# Designing a minibinder against a DUF7007 domain

The target is a DUF7007 domain-containing protein from Oscillospiraceae, and the sequence used here may represent one domain of it.

Target sequence: MNWNMILPPETSPWGSVQYCEKVASGIFSVSTASHGGIMVYSELSPLFLPTAWNCGFSFSGWRCFEEDCDAPIVIRELLDRGVLCAPHGMSRAEYEHTIDQSIQHHHPKYWNARVRHEVRVHAAIKRAEEKFR

Starting binder, 67 residues: RRSARYRYGGRSALISRKVARYILDLYERWVAAGRSDDFPASDDERILIGQPANDPALRRTVRRALQ

Here is the predicted structure of the unmutated complex.
């Protein structure tokens, strides 16, 4: 699948789109008159932990994450995978701290699953390195 | 220089060329199989290619190790 070919969403679950910014291929930040969030093309689900994906909701071929409470999950998933960098003029540590505080407050179950997955990823890499030494 | 740092979360690890190639080959086979949840793989292999897969980040990490 060529994610660069995915066009921005034409509609949103929060009303008429007033502003749309590409966050990553197939992932867009959307603003409406009174609301907004991040819209992820549905075929990108393998990029996300199931617990992260489950925090969103489906809308017309997209998985949607409401601003403030849910959108930080997408940012964390992209940061973890090296897809996204901190905004210009902000350190990675500061950016991650802000995102992670929101997630731990609003989505502790996702956070715990992510912590477990991080341990498993690095253990699997370590075992592979030992196997192929 | 042939190794890359694979970063996930707050930790990173060096990935040798052999492991990088192994992960890439595994990922390519999974893609060829239609990214199926039924793809035959060990627990570690499923984690390394992901369910969900870490498509762009994994490929970037592996490519960096092979450069």
């Amino acid at each position: 699948m060529n994610w660069n070919m995915i066009l921005p969403p034409e509609t949103s679950p929060w009303g008429s789109v007033q502003y749309c910014e590409k966050v990553a291929s197939g992932i867009f930040s959307v603003s409406t008159a009174s609301h907004g969030g991040i819209m992820v093309y549905s075929e990108l689900s393998p990029l996300f932990l199931p617990t992260a994906w489950n925090c969103g909701f489906s809308f017309s071929g997209w998985r949607c994450f409401e601003e403030d409470c849910d959108a930080p999950i997408v940012i964390r998933e992209l940061l973890d995978r090296g897809v996204l960098c901190a905004p210009h003029g902000m350190s990675r540590a500061e950016y991650e701290h802000t995102i992670d505080q929101s997630i731990q407050h609003h989505h502790p179950k996702y956070w715990n699953a992510r912590v477990r997955h991080e341990v498993r990823v690095h253990a699997a890499i370590k075992r592979a390195e030992e196997k192929f030494r | 220089r042939r190794s890359a740092r694979y970063r996930y979360g707050g930790r990173s690890a060096l990935i040798s060329r052999k492991v990088a190639r192994y992960i890439l080959d595994l990922y390519e086979r999974w893609v060829a199989a239609g990214r199926s949840d039924d793809f035959p793989a060990s627990d570690d292999e499923r984690i390394l290619i992901g369910q969900p897969a870490n498509d762009p980040a994994l490929r970037r990490t592996v490519r960096r190790a092979l450069q």

The site is largely helical. A target stretch from Arg114 to Phe132 mixes charged side chains with nonpolar ones such as Val121, Ala124 and Ile125, while Pro46, Leu47, Asp80 and Arg81 form neighboring patches. The binder meets this surface mainly through two strands and its first two helices.

All structures and binding effects here are computed, with no experimental measurement behind them. Each step makes replacements in the binder and is compared with the baseline, the best design so far.

## Step 1: Arginine 11 to glycine, alanine 13 to glutamine, isoleucine 47 to valine

Replacing arginine 11 with glycine, alanine 13 with glutamine and isoleucine 47 with valine is predicted to stabilize the complex, and all are carried forward. In the second strand, Gly11 gives up the arginine's packing on target His122, while Gln13 reaches target Ile125. Val47, in the second helix, keeps the contacts with target Arg120 and Val121. The gain cannot be assigned to any one replacement.

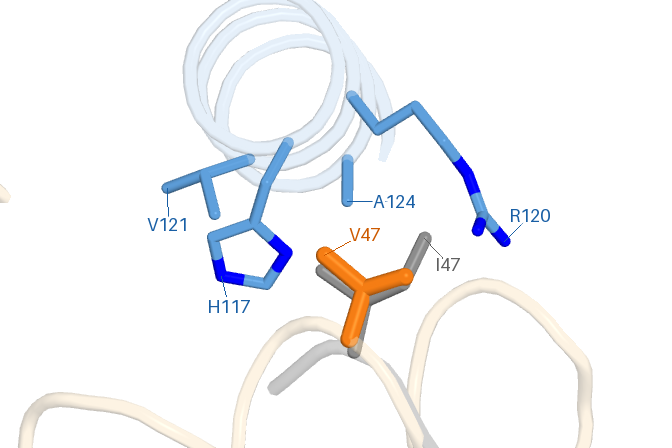
Isoleucine 47 to valine beside target His117, Arg120, Val121 and Ala124, with the old side chain gray, the new one orange and target residues blue. These views use one predicted model apiece and draw its polar contacts as dashes; the discussion ignores those that don't recur across predictions.

## Step 2: Aspartate 55 to glutamate

Changing loop residue aspartate 55 to glutamate weakens the modelled interaction, so the baseline stands. The aspartate only grazes target Arg81, and the longer glutamate finds no lasting partner. The contacts offer little explanation for the loss.

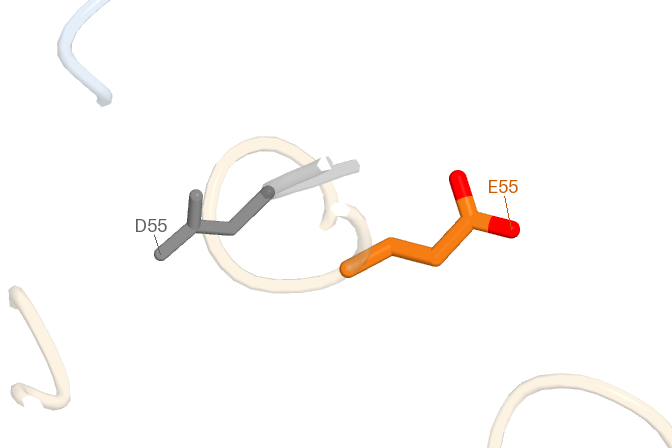
Aspartate 55 to glutamate, with the old binder overlaid on the new pose and no target residue near enough to draw.

## Step 3: Glutamine 51 to histidine

Glutamine 51 to histidine, in the second helix, is disfavored by the calculation and dropped. The glutamine rests against target His117, whereas the histidine merely brushes target Val121. A rigid ring may reach His117 less readily than a flexible chain does.

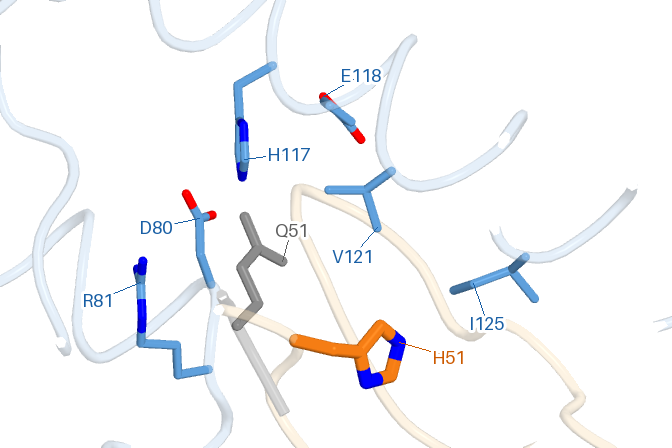
Glutamine 51 to histidine, with target Arg81, His117, Glu118 and Val121 among the residues shown.

## Step 4: Isoleucine 15 to leucine, proline 52 to phenylalanine

Together, isoleucine 15 to leucine and proline 52 to phenylalanine are expected to enhance affinity, and both join the baseline. Leu15, in the second strand, has less contact with target Ile125 than before, and neither residue at position 52 touches the target consistently. The binder shifts, however: its Tyr8 regains a backbone hydrogen bond to target His122, its Tyr22 meets Ala128, and its Gln51 hydrogen-bonds to His117. The benefit may come from this repositioning.

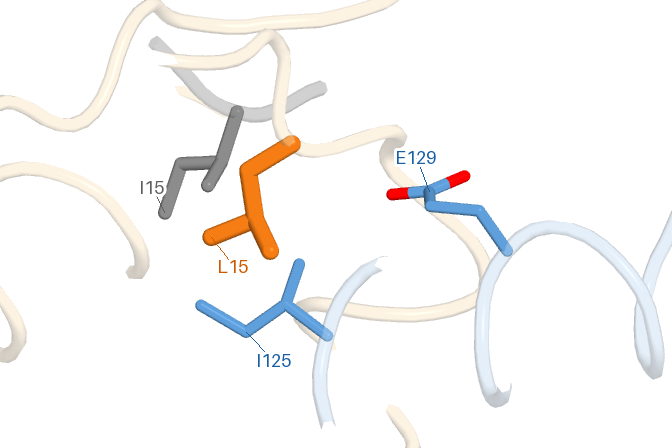
Isoleucine 15 to leucine near target Ile125 and Glu129.

## Step 5: Proline 56 to arginine

For proline 56 to arginine, in the third helix, the predicted effect is negative, and proline stays. Its ring lies against target Arg81. The arginine instead forms hydrogen bonds with the backbone of target Arg81 and Gly82, while binder Asn54 loses its own bond to Arg81. The new bonds apparently do not make up for the proline's packing or rigidity.

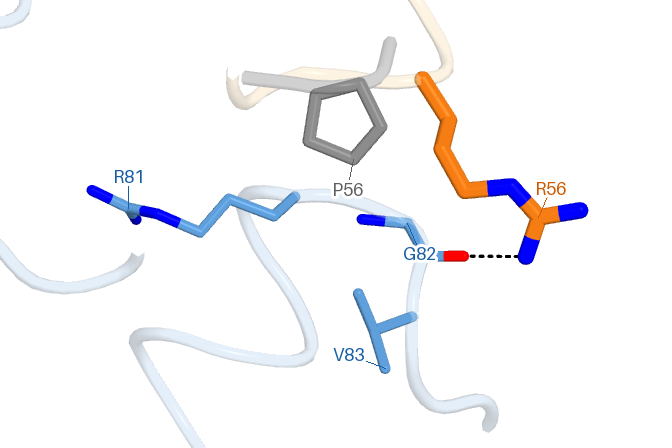
Proline 56 to arginine beside target Arg81, Gly82 and Val83.

## Step 6: Asparagine 54 to tryptophan

Asparagine 54 to tryptophan is expected to reduce affinity and is set aside. In the second helix, the asparagine touches target Pro46 and makes hydrogen bonds with Pro46 and Arg81. Tryptophan trades these for packing on target Leu49 and His117, which suggests that a small polar residue suits this spot better than a large ring.

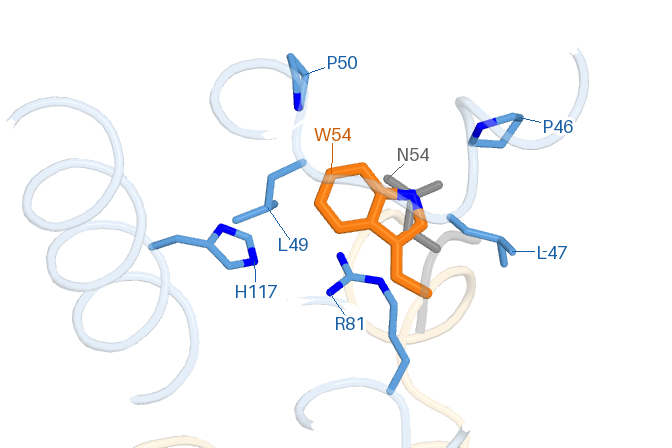
Asparagine 54 to tryptophan, with target Pro46, Leu49, Arg81 and His117 among its neighbors.

## Step 7: Glycine 9 to alanine, leucine 15 to glutamate, valine 47 to alanine

Combining glycine 9 to alanine, leucine 15 to glutamate and valine 47 to alanine is predicted to destabilize the complex severely, and none is kept. No reliable binding arrangement emerges, so only the old contacts offer clues. Alanine might strain the loop between the strands, Glu15 could repel target Glu129, and Ala47 offers less surface to target Arg120 and Val121. These possibilities cannot be separated.

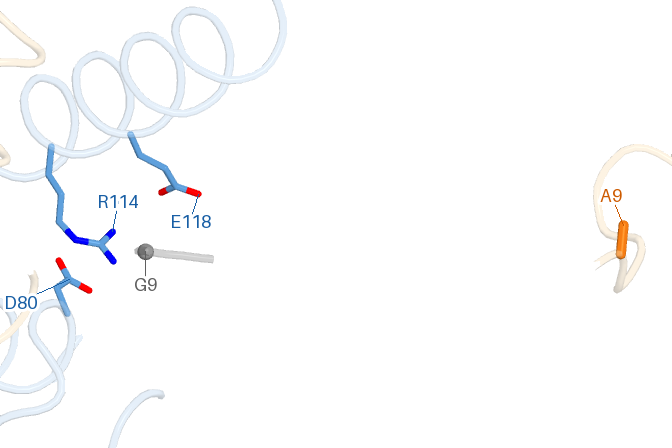
Glycine 9 to alanine, overlaid on the earlier pose near target Asp80, Arg114 and Glu118.

## Step 8: Valine 19 to glutamate

With valine 19 changed to glutamate, the modelled interaction gets much weaker, and the baseline is retained. The valine, in the first helix, nestles against target Ala128, Glu129 and Phe132. Glutamate puts a negative charge beside Glu129, and binder Ser16 loses its hydrogen bonds to that residue. Charge repulsion is the likely cause.

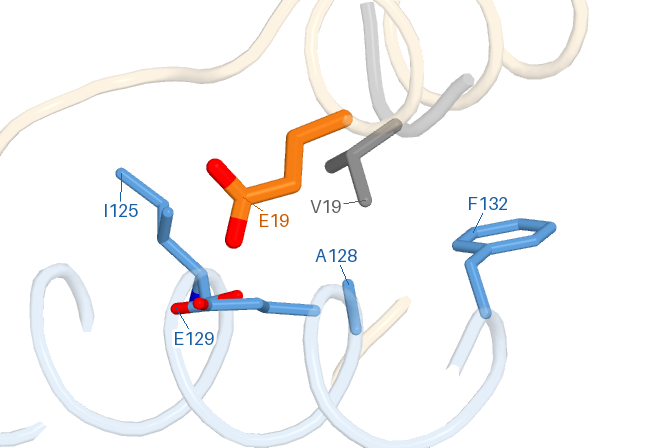
Valine 19 to glutamate facing target Ile125, Ala128, Glu129 and Phe132.

## Step 9: Glycine 9 to asparagine

The calculation disfavors glycine 9 to asparagine, so glycine remains. The new side chain presses on target Arg114 and Glu118, which glycine scarcely touches, but binder Asn54 and Pro56 lose contacts with target Arg81. Added bulk in this loop may unsettle the fit farther away.

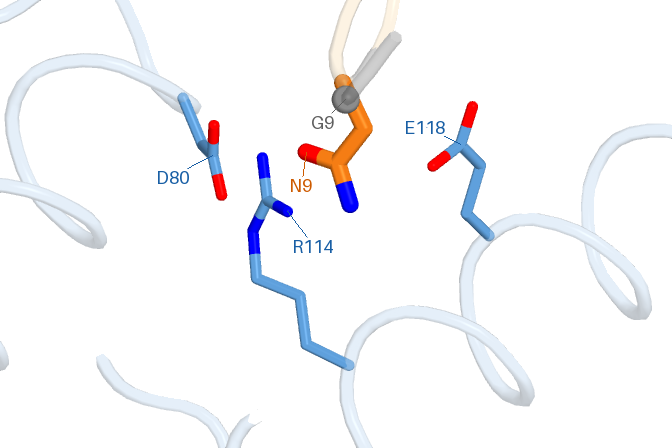
Glycine 9 to asparagine near target Asp80, Arg114 and Glu118.

## Step 10: Glutamine 51 to glutamate

Glutamine 51 to glutamate strengthens the modelled interaction and enters the baseline. Glutamate preserves the hydrogen bond to target His117 and the contact with Val121, and also packs against His117. Elsewhere, binder Val47 reaches target Ala124 and binder Ala57 reaches Arg81. Unlike histidine, glutamate keeps the shape of glutamine, and its charge plausibly suits this arginine-rich part of the target.

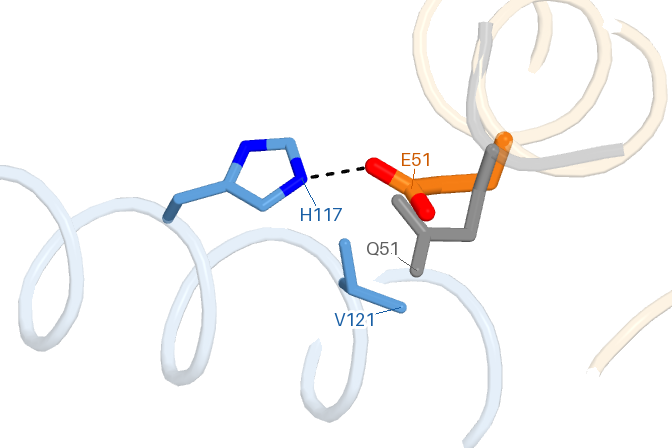
Glutamine 51 to glutamate beside target His117 and Val121.

## Step 11: Lysine 18 to arginine

Lysine 18 to arginine, in the first helix, leaves predicted affinity about the same and is not adopted. Packing on target Phe132 gives way to a hydrogen bond with its backbone, apparently an even trade.

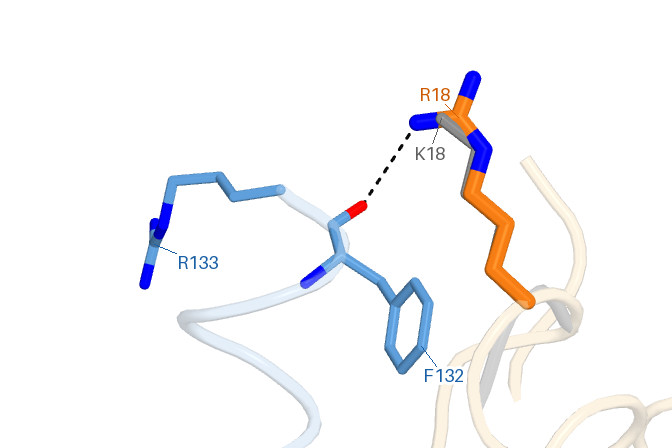
Lysine 18 to arginine near target Phe132 and Arg133.

## Step 12: Glycine 11 to tyrosine, aspartate 44 to leucine, leucine 48 to isoleucine

The predicted effect of glycine 11 to tyrosine, aspartate 44 to leucine and leucine 48 to isoleucine is strongly negative, and the set is discarded. The variant cannot be placed on the target with confidence. In the baseline, Gly11 makes a backbone hydrogen bond to target Glu118, Asp44 forms salt bridges with target Arg120 and Arg127, and both Asp44 and Leu48 touch target Ala124. Crowding, lost charge pairing or altered helix packing could each contribute.

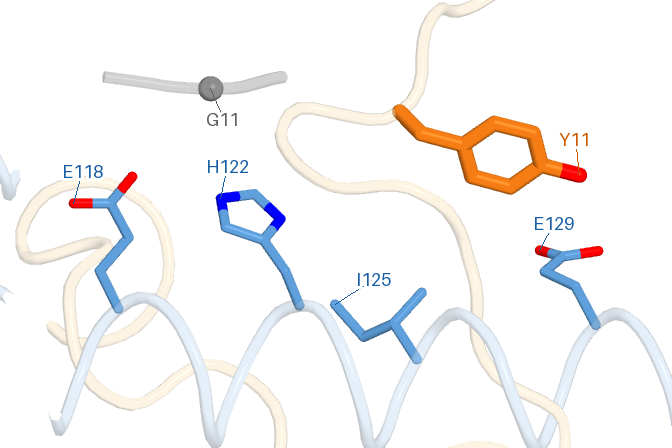
Glycine 11 to tyrosine, overlaid on the earlier pose near target Glu118, His122, Ile125 and Glu129.

## Step 13: Valine 19 to threonine

Valine 19 to threonine is neutral in the calculation, so valine stays. Threonine loses the packing on target Ala128 and Phe132 but hydrogen-bonds to Glu129. Set beside the glutamate result, this suggests that the position tolerates polarity in a small, uncharged side chain.

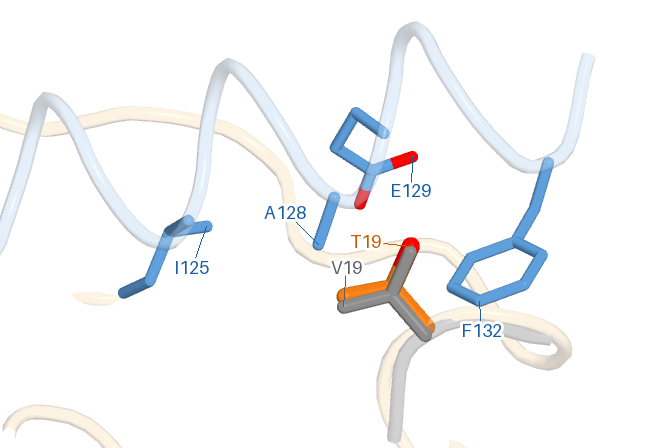
Valine 19 to threonine facing target Ile125, Ala128, Glu129 and Phe132.

## Step 14: Proline 56 to methionine

Proline 56 to methionine is predicted to destabilize the complex and is not retained. A backbone hydrogen bond to target Arg81 replaces the proline's packing on Leu47 and Arg81, and binder Ala57 and Arg60 lose contacts with Arg81. Since uncharged methionine and charged arginine both fare worse, proline's compact ring probably matters more than charge.

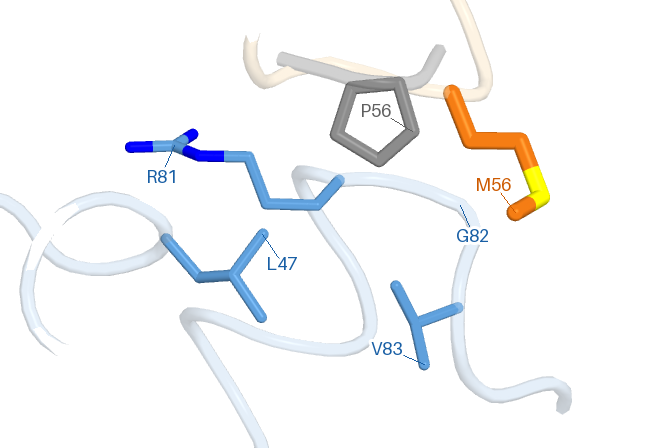
Proline 56 to methionine beside target Leu47, Arg81, Gly82 and Val83.

## Step 15: Aspartate 44 to asparagine

Aspartate 44 to asparagine, in the second helix, has little predicted effect, and the baseline is unchanged. The salt bridges to target Arg120 and Arg127 disappear while contact with Ala124 persists. These bridges seem dispensable, so their loss alone is unlikely to explain step 12.

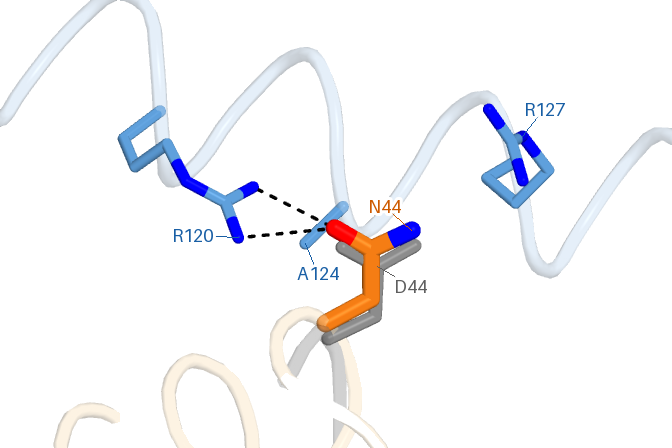
Aspartate 44 to asparagine near target Arg120, Ala124 and Arg127.

## Step 16: Leucine 58 to phenylalanine

Leucine 58 to phenylalanine, in the third helix, is favored by the calculation and carried forward. The leucine has no persistent target contact, but the larger ring reaches target Ile125. Binder Tyr6 moves its packing from Ile125 to Val121, and binder Gln13 gains contact with target Lys126. Covering nonpolar Ile125 with an aromatic ring is a plausible source of the gain.

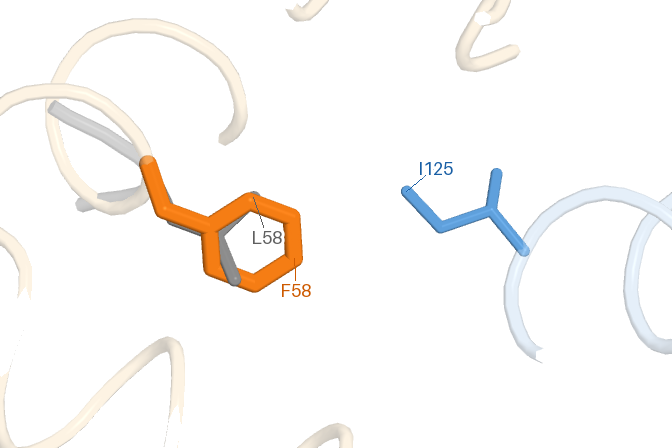
Leucine 58 to phenylalanine beside target Ile125.

## Step 17: Aspartate 43 to glutamate

Aspartate 43 to glutamate leaves the modelled interaction essentially unchanged and is not taken up. The longer side chain, in the second helix, turns a glancing contact with target Arg120 into a salt bridge. Such pairs often add little at a protein surface, where water competes for both charges.

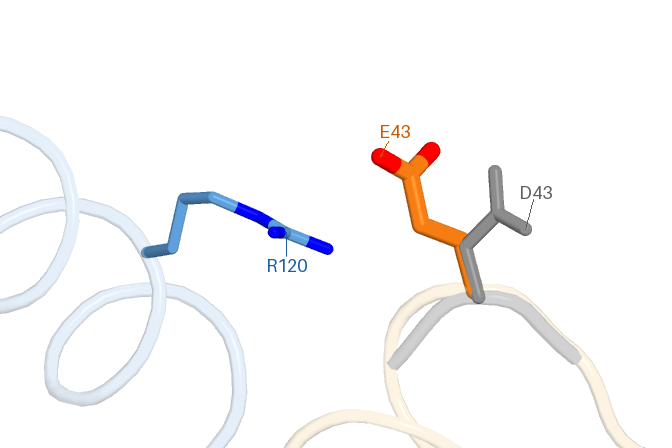
Aspartate 43 to glutamate beside target Arg120.

## Step 18: Valine 47 to glutamate, leucine 48 to tyrosine, alanine 57 to glutamate

Valine 47 to glutamate, leucine 48 to tyrosine and alanine 57 to glutamate together make no appreciable difference to predicted affinity, so the baseline holds. Each keeps its earlier packing. Glu47 adds a salt bridge to target Arg120, and Tyr48 adds a hydrogen bond to the backbone of target Ala124. Individual gains and losses could be cancelling.

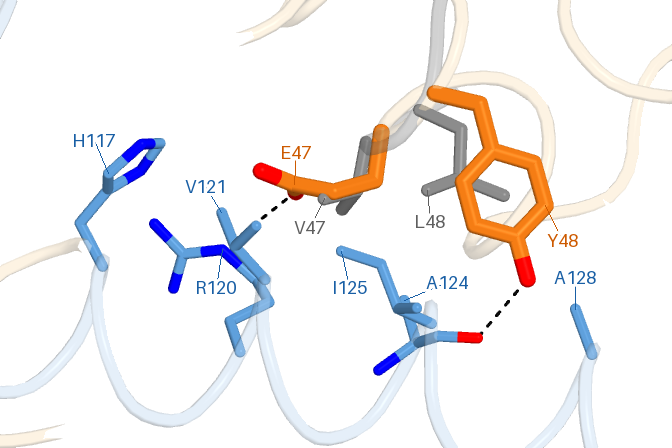
Valine 47 to glutamate and leucine 48 to tyrosine along target His117, Arg120, Val121, Ala124, Ile125 and Ala128.

## The resulting design

The best design is the one from step 16. It differs from the start by Gly11, Gln13, Leu15, Val47, Glu51, Phe52 and Phe58. Its predicted interaction is far stronger than the starting binder's, and its interface is modelled with confidence.

Final binder: RRSARYRYGGGSQLLSRKVARYILDLYERWVAAGRSDDFPASDDERVLIGEFANDPAFRRTVRRALQ

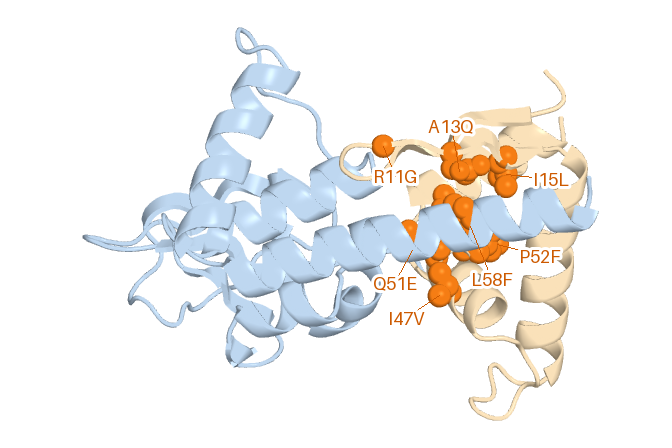
The final complex, with the target pale blue, the binder pale orange and side chains that differ from the start as orange spheres.

## What this target wants from a binder

The predictions favor nonpolar cover along the target's helix: binder Tyr6 and Val47 on Val121, Leu48 on Ala124, Phe58 on Ile125, and Val19 and Tyr22 near Phe132. Polar contacts frame this packing. The backbones of binder Tyr8, Gly10 and Gly11 bond to target His122 and Glu118, Ser16 bonds to Glu129, and glutamate is the preferred residue tested at position 51, facing His117.

The calculations also favor compact residues at binder Gly9, Asn54 and Pro56, and a small, uncharged side chain at position 19. They argue against a negative charge at that position beside target Glu129, histidine at 51, glutamate at 55, and long side chains in place of Pro56. Salt bridges to target Arg120 and Arg127 are tolerated but bring no clear predicted benefit.